The target is a MaoC-like domain-containing protein from Dietzia.

Target sequence: MSSTQCSEFAERTIELSRQDLLDYARAAGDHNPIHLDDEAARALGLDGVIAHGMLTWARVLAEVADWAGGSHKIVRSEVRFANPVPVPMDGVATIVLSARVKDPDPETGYTTVMLTAKNDGAKIYGKAAVTVKP

Starting minibinder: MIDLYFPDRGERFVYDAEDNTITIEFDDDADEEDILKVRPDNGEYRLTRERKKNRLILIFTILQ

Co-folded model of the target and the binder:
């Protein structure tokens, strides 16, 4: 039981490009045009293409898994999607991920991390939490 | 991990390995047609539908 792992989650940066969205659409079968076509996104009041919510969460879960020592460590995850992540045609969208690591549950040994993810200074999630086993 | 076709923003997604469940909550204005696209890709599951405080809640209990 490492107190260092349980007490700190180093801030991470996640980058998403238009190619990442295209790859995700093909792999997941989510071809909603708001993730692929700027004009479709603008028709719904967005400034342009936005990332798939589940893609952003998958990338966050990968960072938590890396911190925890493997994806098999994750016993529960929870997210509420709040704000879109616009992805520019040239370059990347950047998500800055930080966490507050709670003390382990004395009965289970499970640790819950409370996640904050920001794109351009705005939170992209409401509640976001992942629980991992020791 | 189960692949879901997931409508954008506002939705809450919960995975629980101990209960072997995926829970998805929608605002009360969620289009039922879009809800049908938000389910496990394969495998057997039991679906429980709840409506609580004007939110639609779908609970997928994964069988096997």

Nothing here is measured: the structures and outcomes alike come from a structure prediction model.

## Candidate 1

Would E11L+F13W+V14Q bind the target more weakly than the reference, which is the starting design, or more strongly?

Result: Far more weakly, the model predicts. All three swaps lie in the binder's first strand. In the reference, Glu11 and Phe13 form backbone hydrogen bonds with target Phe81 and Val79, pairing strand with strand as in a β-sheet. Phe13 also rests against target Met54, and Val14 against target Glu78. The variant cannot be placed reliably, so no single swap can be blamed.

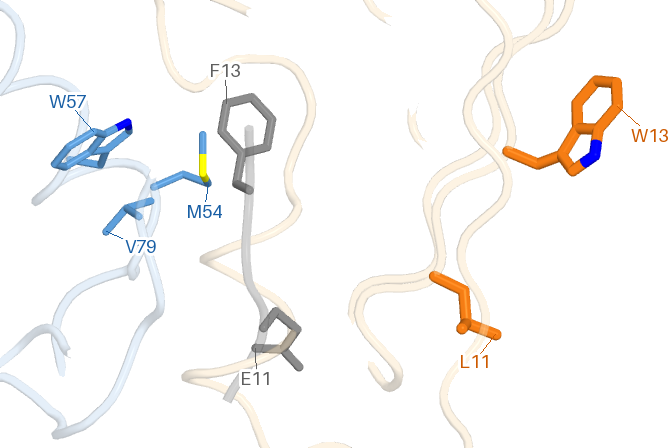
F13W and E11L, overlaid on the earlier pose near target Met54, Trp57 and Val79, with old side chains gray, new ones orange and target residues blue. Only one of the repeated predictions is pictured each time, with dashes for its possible hydrogen bonds; the text goes by what most predictions agree on, which may be fewer bonds.

## Candidate 2

Tighter or looser binding after F6I+R55P?

Result: Neither, by prediction. In a binder loop, Phe6 lies against target Met54 and Phe81, whereas Ile6 makes no lasting contact. In the fourth strand, Pro55 removes the positive charge that Arg55 holds near target Arg80. Lost packing and relieved repulsion may cancel, or both may matter little.

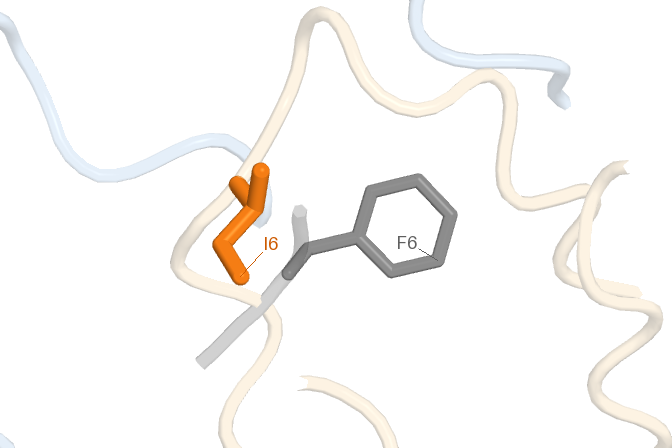
F6I, with the old binder overlaid on the new pose and no target residue near enough to draw.

## Candidate 3

Would ordering E11D give me a better binder than I have now?

Result: No, an equivalent one is expected. The pose shifts, but binder Asp11 keeps the backbone hydrogen bond to target Phe81. A bond made by the main chain can plausibly survive a shorter side chain.

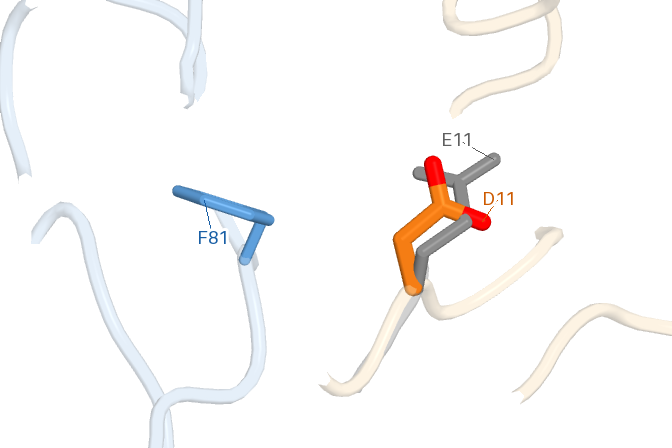
E11D beside target Phe81.

## Candidate 4

Does F13L compromise recognition of the target?

Result: No, predicted recognition is about the same. Like phenylalanine, binder Leu13 meets target Met54 and hydrogen-bonds through its backbone to target Val79. Elsewhere, binder Glu18 stops resting against target Tyr110. A nonpolar side chain seems to suffice beside the methionine, without an aromatic ring.

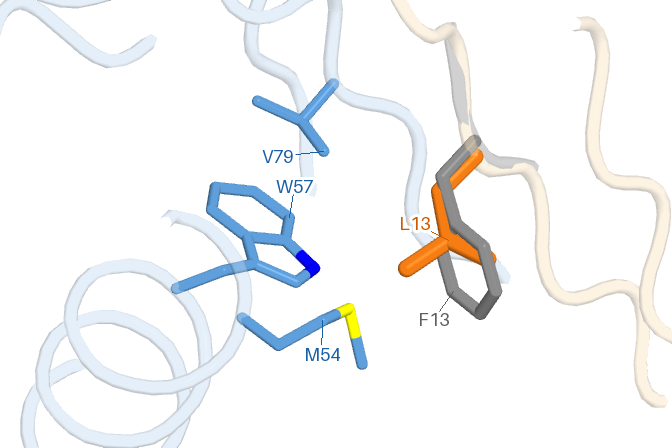
F13L among target Met54, Trp57 and Val79.

## Candidate 5

How would F6W+Y15F+R55S change the interaction with the target?

Result: The model suggests little change. Binder Trp6 trades target Met54 and Phe81 for another hydrophobic patch, target Ile34, Leu44 and Leu46. In the first strand, Phe15 keeps the backbone bond to target Ser77. Ser55 removes the like charge near target Arg80, while binder Arg12 loses its packing against target Glu78. Together, these rearrangements bring no net gain.

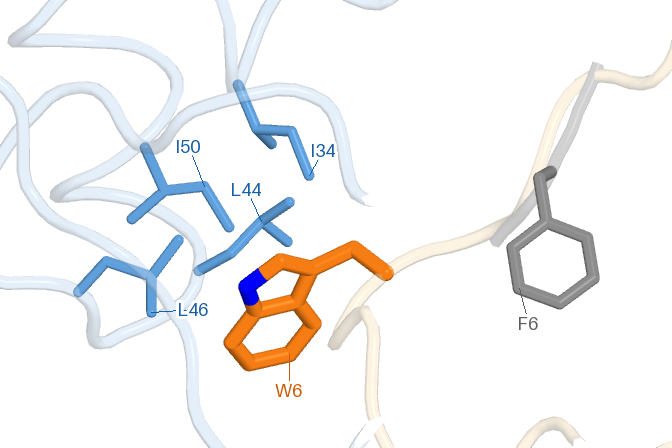
F6W near target Ile34, Leu44, Leu46 and Ile50, with the old binder overlaid on the new pose.

## Candidate 6

Would F6Q+D16Y bind more weakly than the reference, or more strongly?

Result: Much more weakly, according to the prediction. The binder's Phe6, nestled against target Met54 and Phe81, becomes polar. Its first-strand Asp16, which forms a salt bridge with target Arg76, becomes bulky and neutral. No dependable pose emerges, and either swap or both could be responsible.

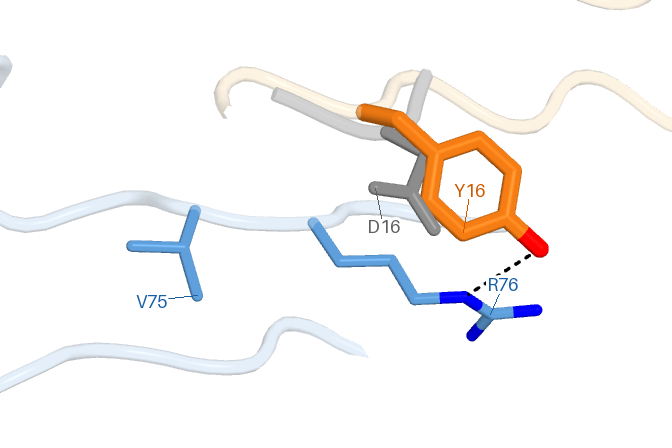
D16Y beside target Val75 and Arg76.

## Candidate 7

Tighter or looser binding after F13W?

Result: Neither, really, in the model. Binder Trp13 retains the contact with target Met54 and the backbone bond to target Val79, and its larger ring also reaches target Phe81. Meanwhile, binder Glu18 loses its hydrogen bond and packing with target Tyr110. Since tryptophan is tolerated here, it is unlikely to explain Candidate 1 by itself.

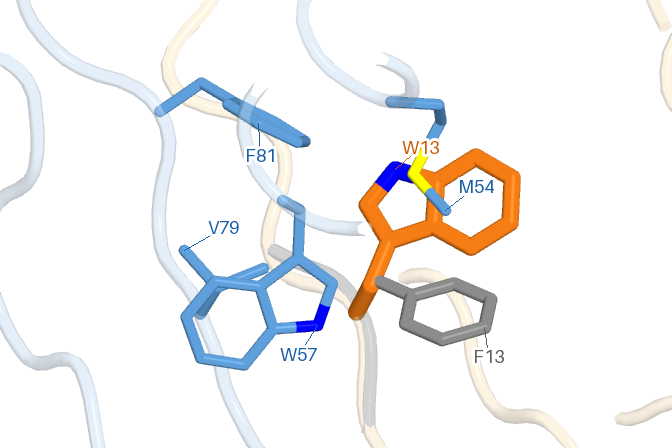
F13W among target Met54, Trp57, Val79 and Phe81.

## Candidate 8

Would ordering Y15E give me a better binder?

Result: Yes, a better one is predicted, and it becomes the reference. Binder Glu15 makes the same backbone bond to target Ser77 as tyrosine, and binder Phe13 now also presses against target Val79. Removing a bulky ring may let the strand settle more closely. The glutamate shows no salt bridge, so its charge cannot be credited on this evidence.

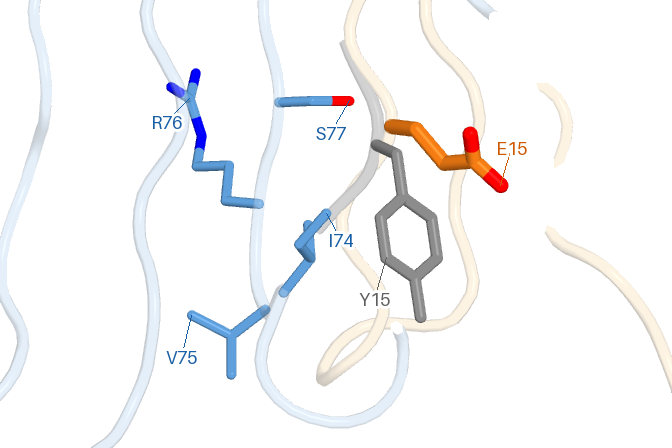
Y15E alongside target Ile74, Val75, Arg76 and Ser77.

## Candidate 9

Does E11F+A17P+E50Q compromise recognition of the target?

Result: Yes, predicted recognition suffers badly, and the model finds no convincing placement. In the reference, binder Glu11 bonds through its backbone to target Phe81. Ala17, in the loop after the first strand, touches target Val75 and shares a backbone bond with it. Glu50, in the binder's third strand, has no regular contact. Proline lacks an amide hydrogen and restricts the backbone, making A17P a plausible culprit, but it is not tested alone.

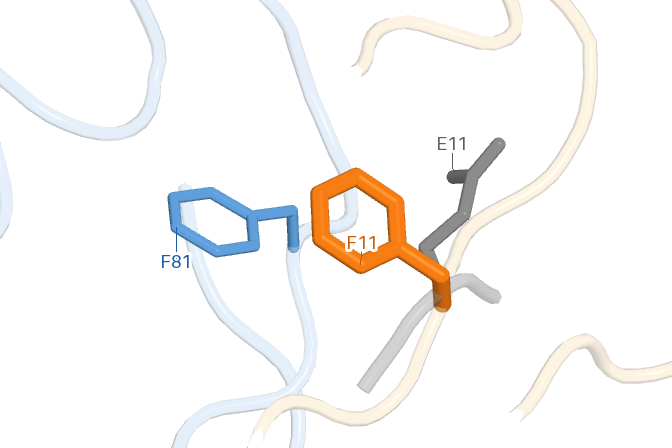
E11F beside target Phe81.

## Candidate 10

How would R9S change the interaction with the target?

Result: It likely wouldn't, going by the prediction. Binder Arg9, in the loop before the first strand, has no consistent contact, and Ser9 only grazes target Phe81 and Ala82. Little appears to be lost or gained.

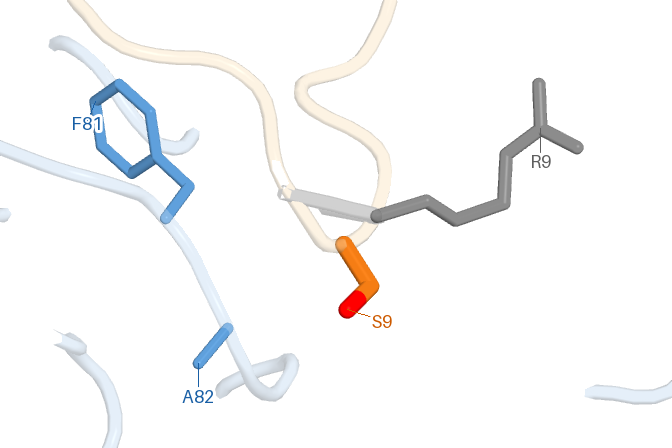
R9S near target Phe81 and Ala82.

## Candidate 11

Would E11D+R55K bind more weakly than the reference, or more strongly?

Result: More strongly, the model predicts, so both swaps are carried forward. Binder Asp11 preserves the backbone bond to target Phe81. Binder Lys55 sits near the like-charged target Arg80, whereas Arg55 has no persistent contact in the outgoing reference. These contacts do not explain the gain. E11D alone is neutral in Candidate 3, but that design lacks Y15E, so the credit cannot be assigned.

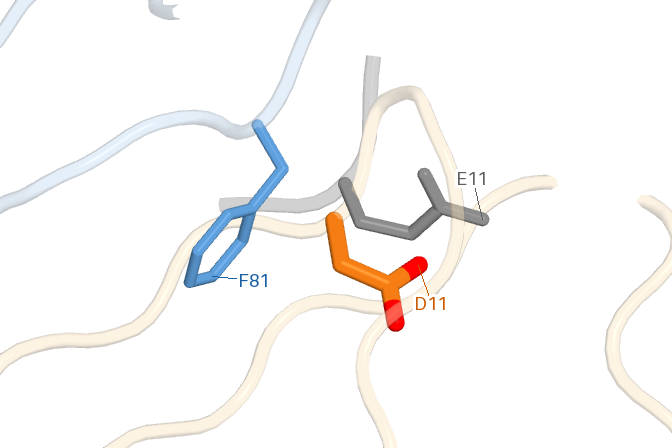
E11D next to target Phe81.

## Candidate 12

Tighter or looser binding after R12H?

Result: Far looser, by prediction. Binder Arg12, in the first strand, forms a salt bridge with target Glu78 and lies against Glu78 and Arg80, despite the positive charges of target Arg76 and Arg80. His12 keeps the packing and escapes that repulsion, but offers Glu78 a hydrogen bond in place of the salt bridge, and the pose shifts. Arginine's reach and charge appear to be worth more than the repulsion costs, since histidine is shorter and mostly neutral.

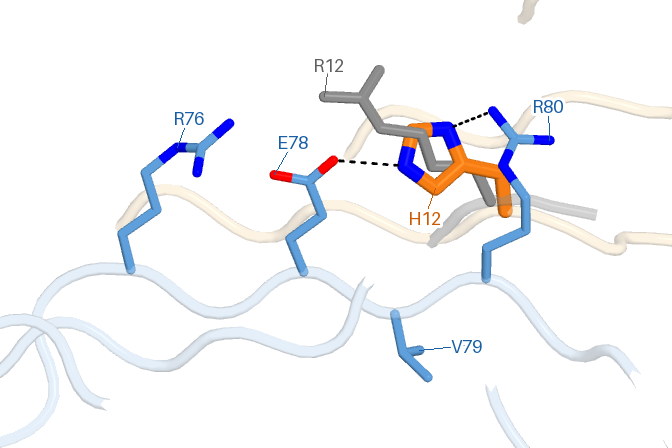
R12H among target Arg76, Glu78, Val79 and Arg80.

## Candidate 13

Would ordering R9Y give me a better binder?

Result: No, a worse one is expected. In the current reference, binder Arg9 leans on target Ala82. Tyr9 extends that contact to target Asn83 and Pro84, so added contact does not guarantee improvement. A rigid ring may fit poorly between these loops, though the contacts alone do not show why.

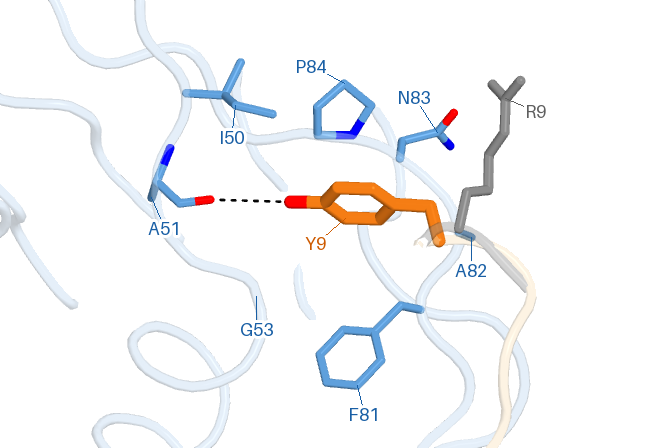
R9Y near target Phe81, Ala82, Asn83 and Pro84.

## Candidate 14

Does R9P+F26I+D41N compromise recognition of the target?

Result: No, predicted recognition improves, and all three swaps enter the reference. Binder Pro9 merely brushes target Phe81 and Ala82, replacing arginine's firmer contact with Ala82. Binder positions 26, in the second strand, and 41, in a loop, have no sustained target contact before or after. Proline might stiffen the loop leading into the first strand, or the other swaps might help the fold, but none is isolated.

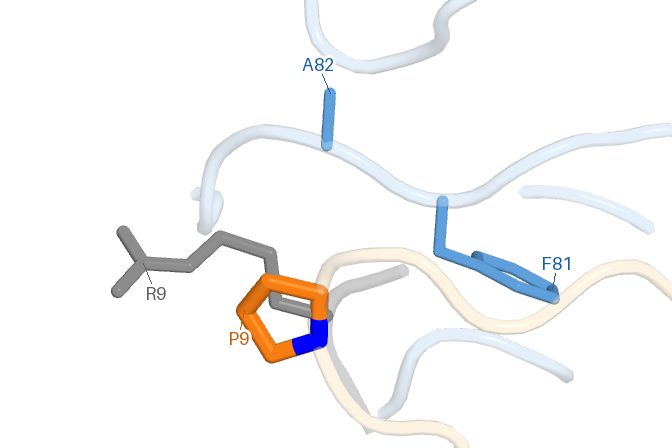
R9P near target Phe81 and Ala82.

## Candidate 15

How would K55R change the interaction with the target?

Result: Hardly at all, the model suggests. Either side chain places a positive binder charge near target Arg80, which may be why they seem interchangeable here. The reference keeps Lys55.

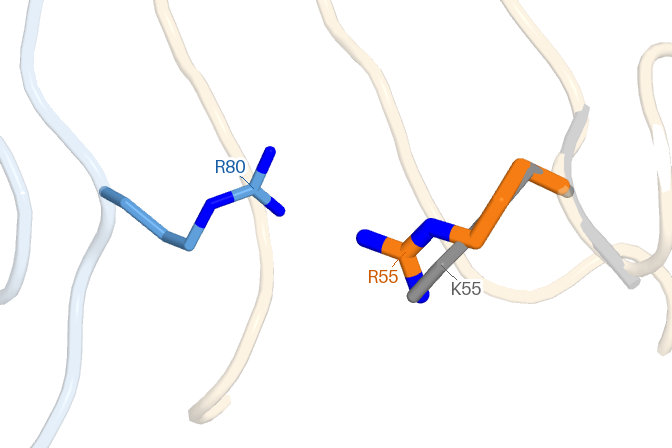
K55R near target Arg80.

## Candidate 16

Would L4G bind more weakly than the reference, or more strongly?

Result: More strongly, in the prediction, and this becomes the reference. Binder Leu4, in a loop near the N-terminus, sits against target Gly29, while Gly4 makes no stable contact. Losing a contact does not itself explain a gain. Perhaps glycine relieves crowding or lets the loop bend into a better position.

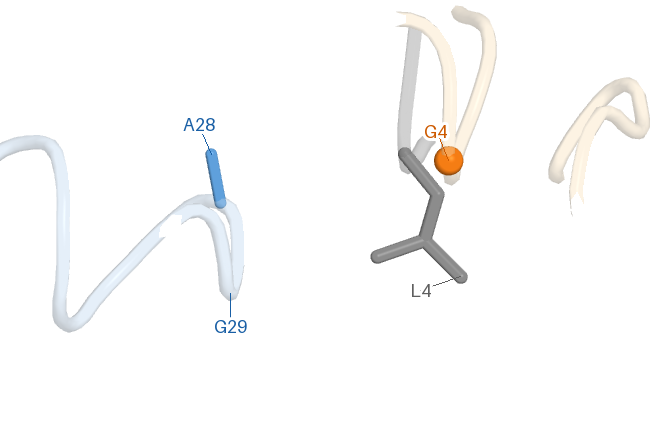
L4G near target Ala28 and Gly29.

## Candidate 17

Tighter or looser binding after E18Q?

Result: Neither is predicted. In the loop after the binder's first strand, Gln18 still rests against target Tyr110 but loses glutamate's hydrogen bond to it. That bond seems dispensable, consistent with Candidate 7. Glu18 stays.

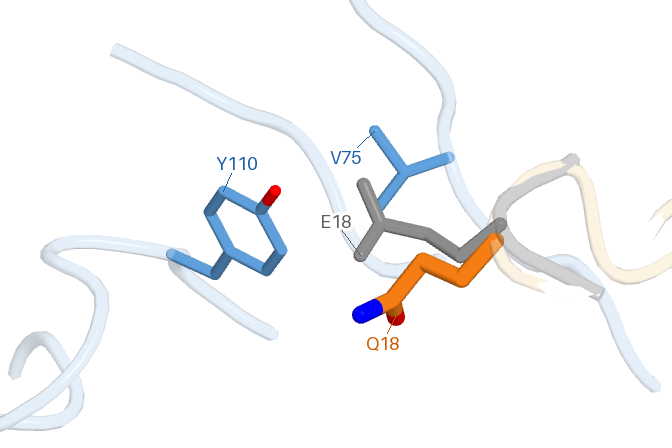
E18Q near target Val75 and Tyr110.

## Candidate 18

Would ordering D16N give me a better binder?

Result: No, the model expects an equivalent one, and Asp16 stays. Binder Asn16 remains against target Arg76 but gives up the salt bridge. A small polar residue appears sufficient, which suggests that losing this charge does not by itself account for Candidate 6.

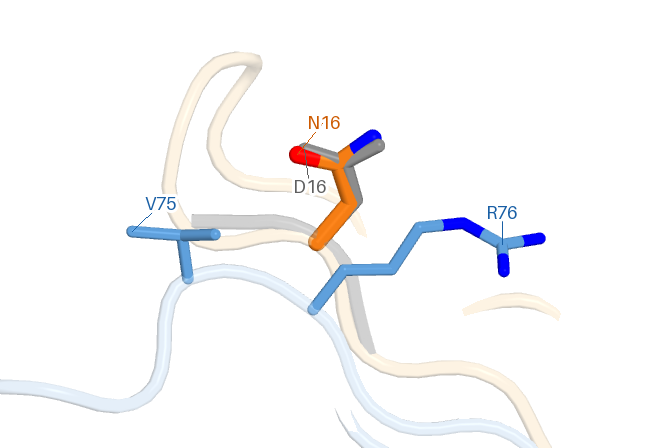
D16N beside target Val75 and Arg76.

## What the target wants

The best design is Candidate 16, carrying L4G+R9P+E11D+Y15E+F26I+D41N+R55K. It is predicted to bind far better than the start, with a confidently modelled interface.

Final sequence: MIDGYFPDPGDRFVEDAEDNTITIEIDDDADEEDILKVRPNNGEYRLTRERKKNKLILIFTILQ

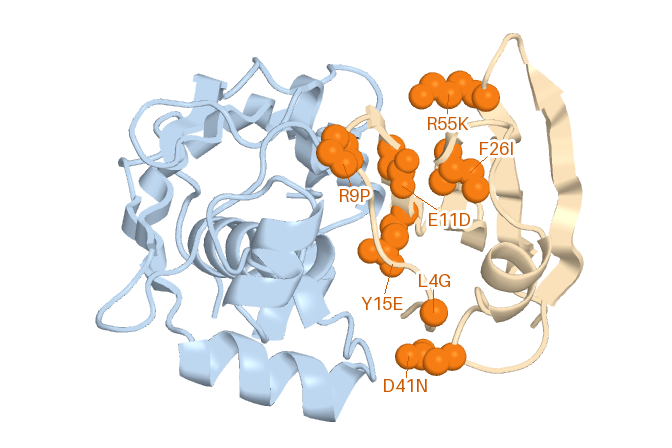
The final complex, with the target pale blue, the binder pale orange and side chains that differ from the start shown as orange spheres.

The predictions favor a binder that pairs a strand with the target's Val75 to Phe81 stretch. Binder Gly10 and Asp11 bond through their backbones to target Phe81, Phe13 to Val79, Glu15 to Ser77, and Ala17 to Val75.

Along that strand, the predictions favor arginine at binder position 12, bridging to target Glu78, and a sizeable hydrophobic residue at 13. There, phenylalanine meets target Met54, Trp57 and Val79, and leucine and tryptophan are tolerated in earlier designs. Glutamate is preferred to tyrosine at binder position 15, and an acidic residue works at 11. The charges at binder positions 16 and 18 each appear optional.

Around the strand, binder Tyr5 and Pro7 cover target Met54, Pro7 also meets target Gly53 and Phe81, and binder Phe6 touches target Asp30. Binder Glu25 forms a salt bridge with target Arg80, though it is never varied. Glycine is favored over leucine at binder position 4, and proline at 9 belongs to a favorable combination.

The predictions argue most clearly against histidine at binder position 12 and tyrosine at 9. They also disfavor E11L+F13W+V14Q, F6Q+D16Y and E11F+A17P+E50Q, each of which alters the paired strand or its end, although the individual swaps responsible remain unknown.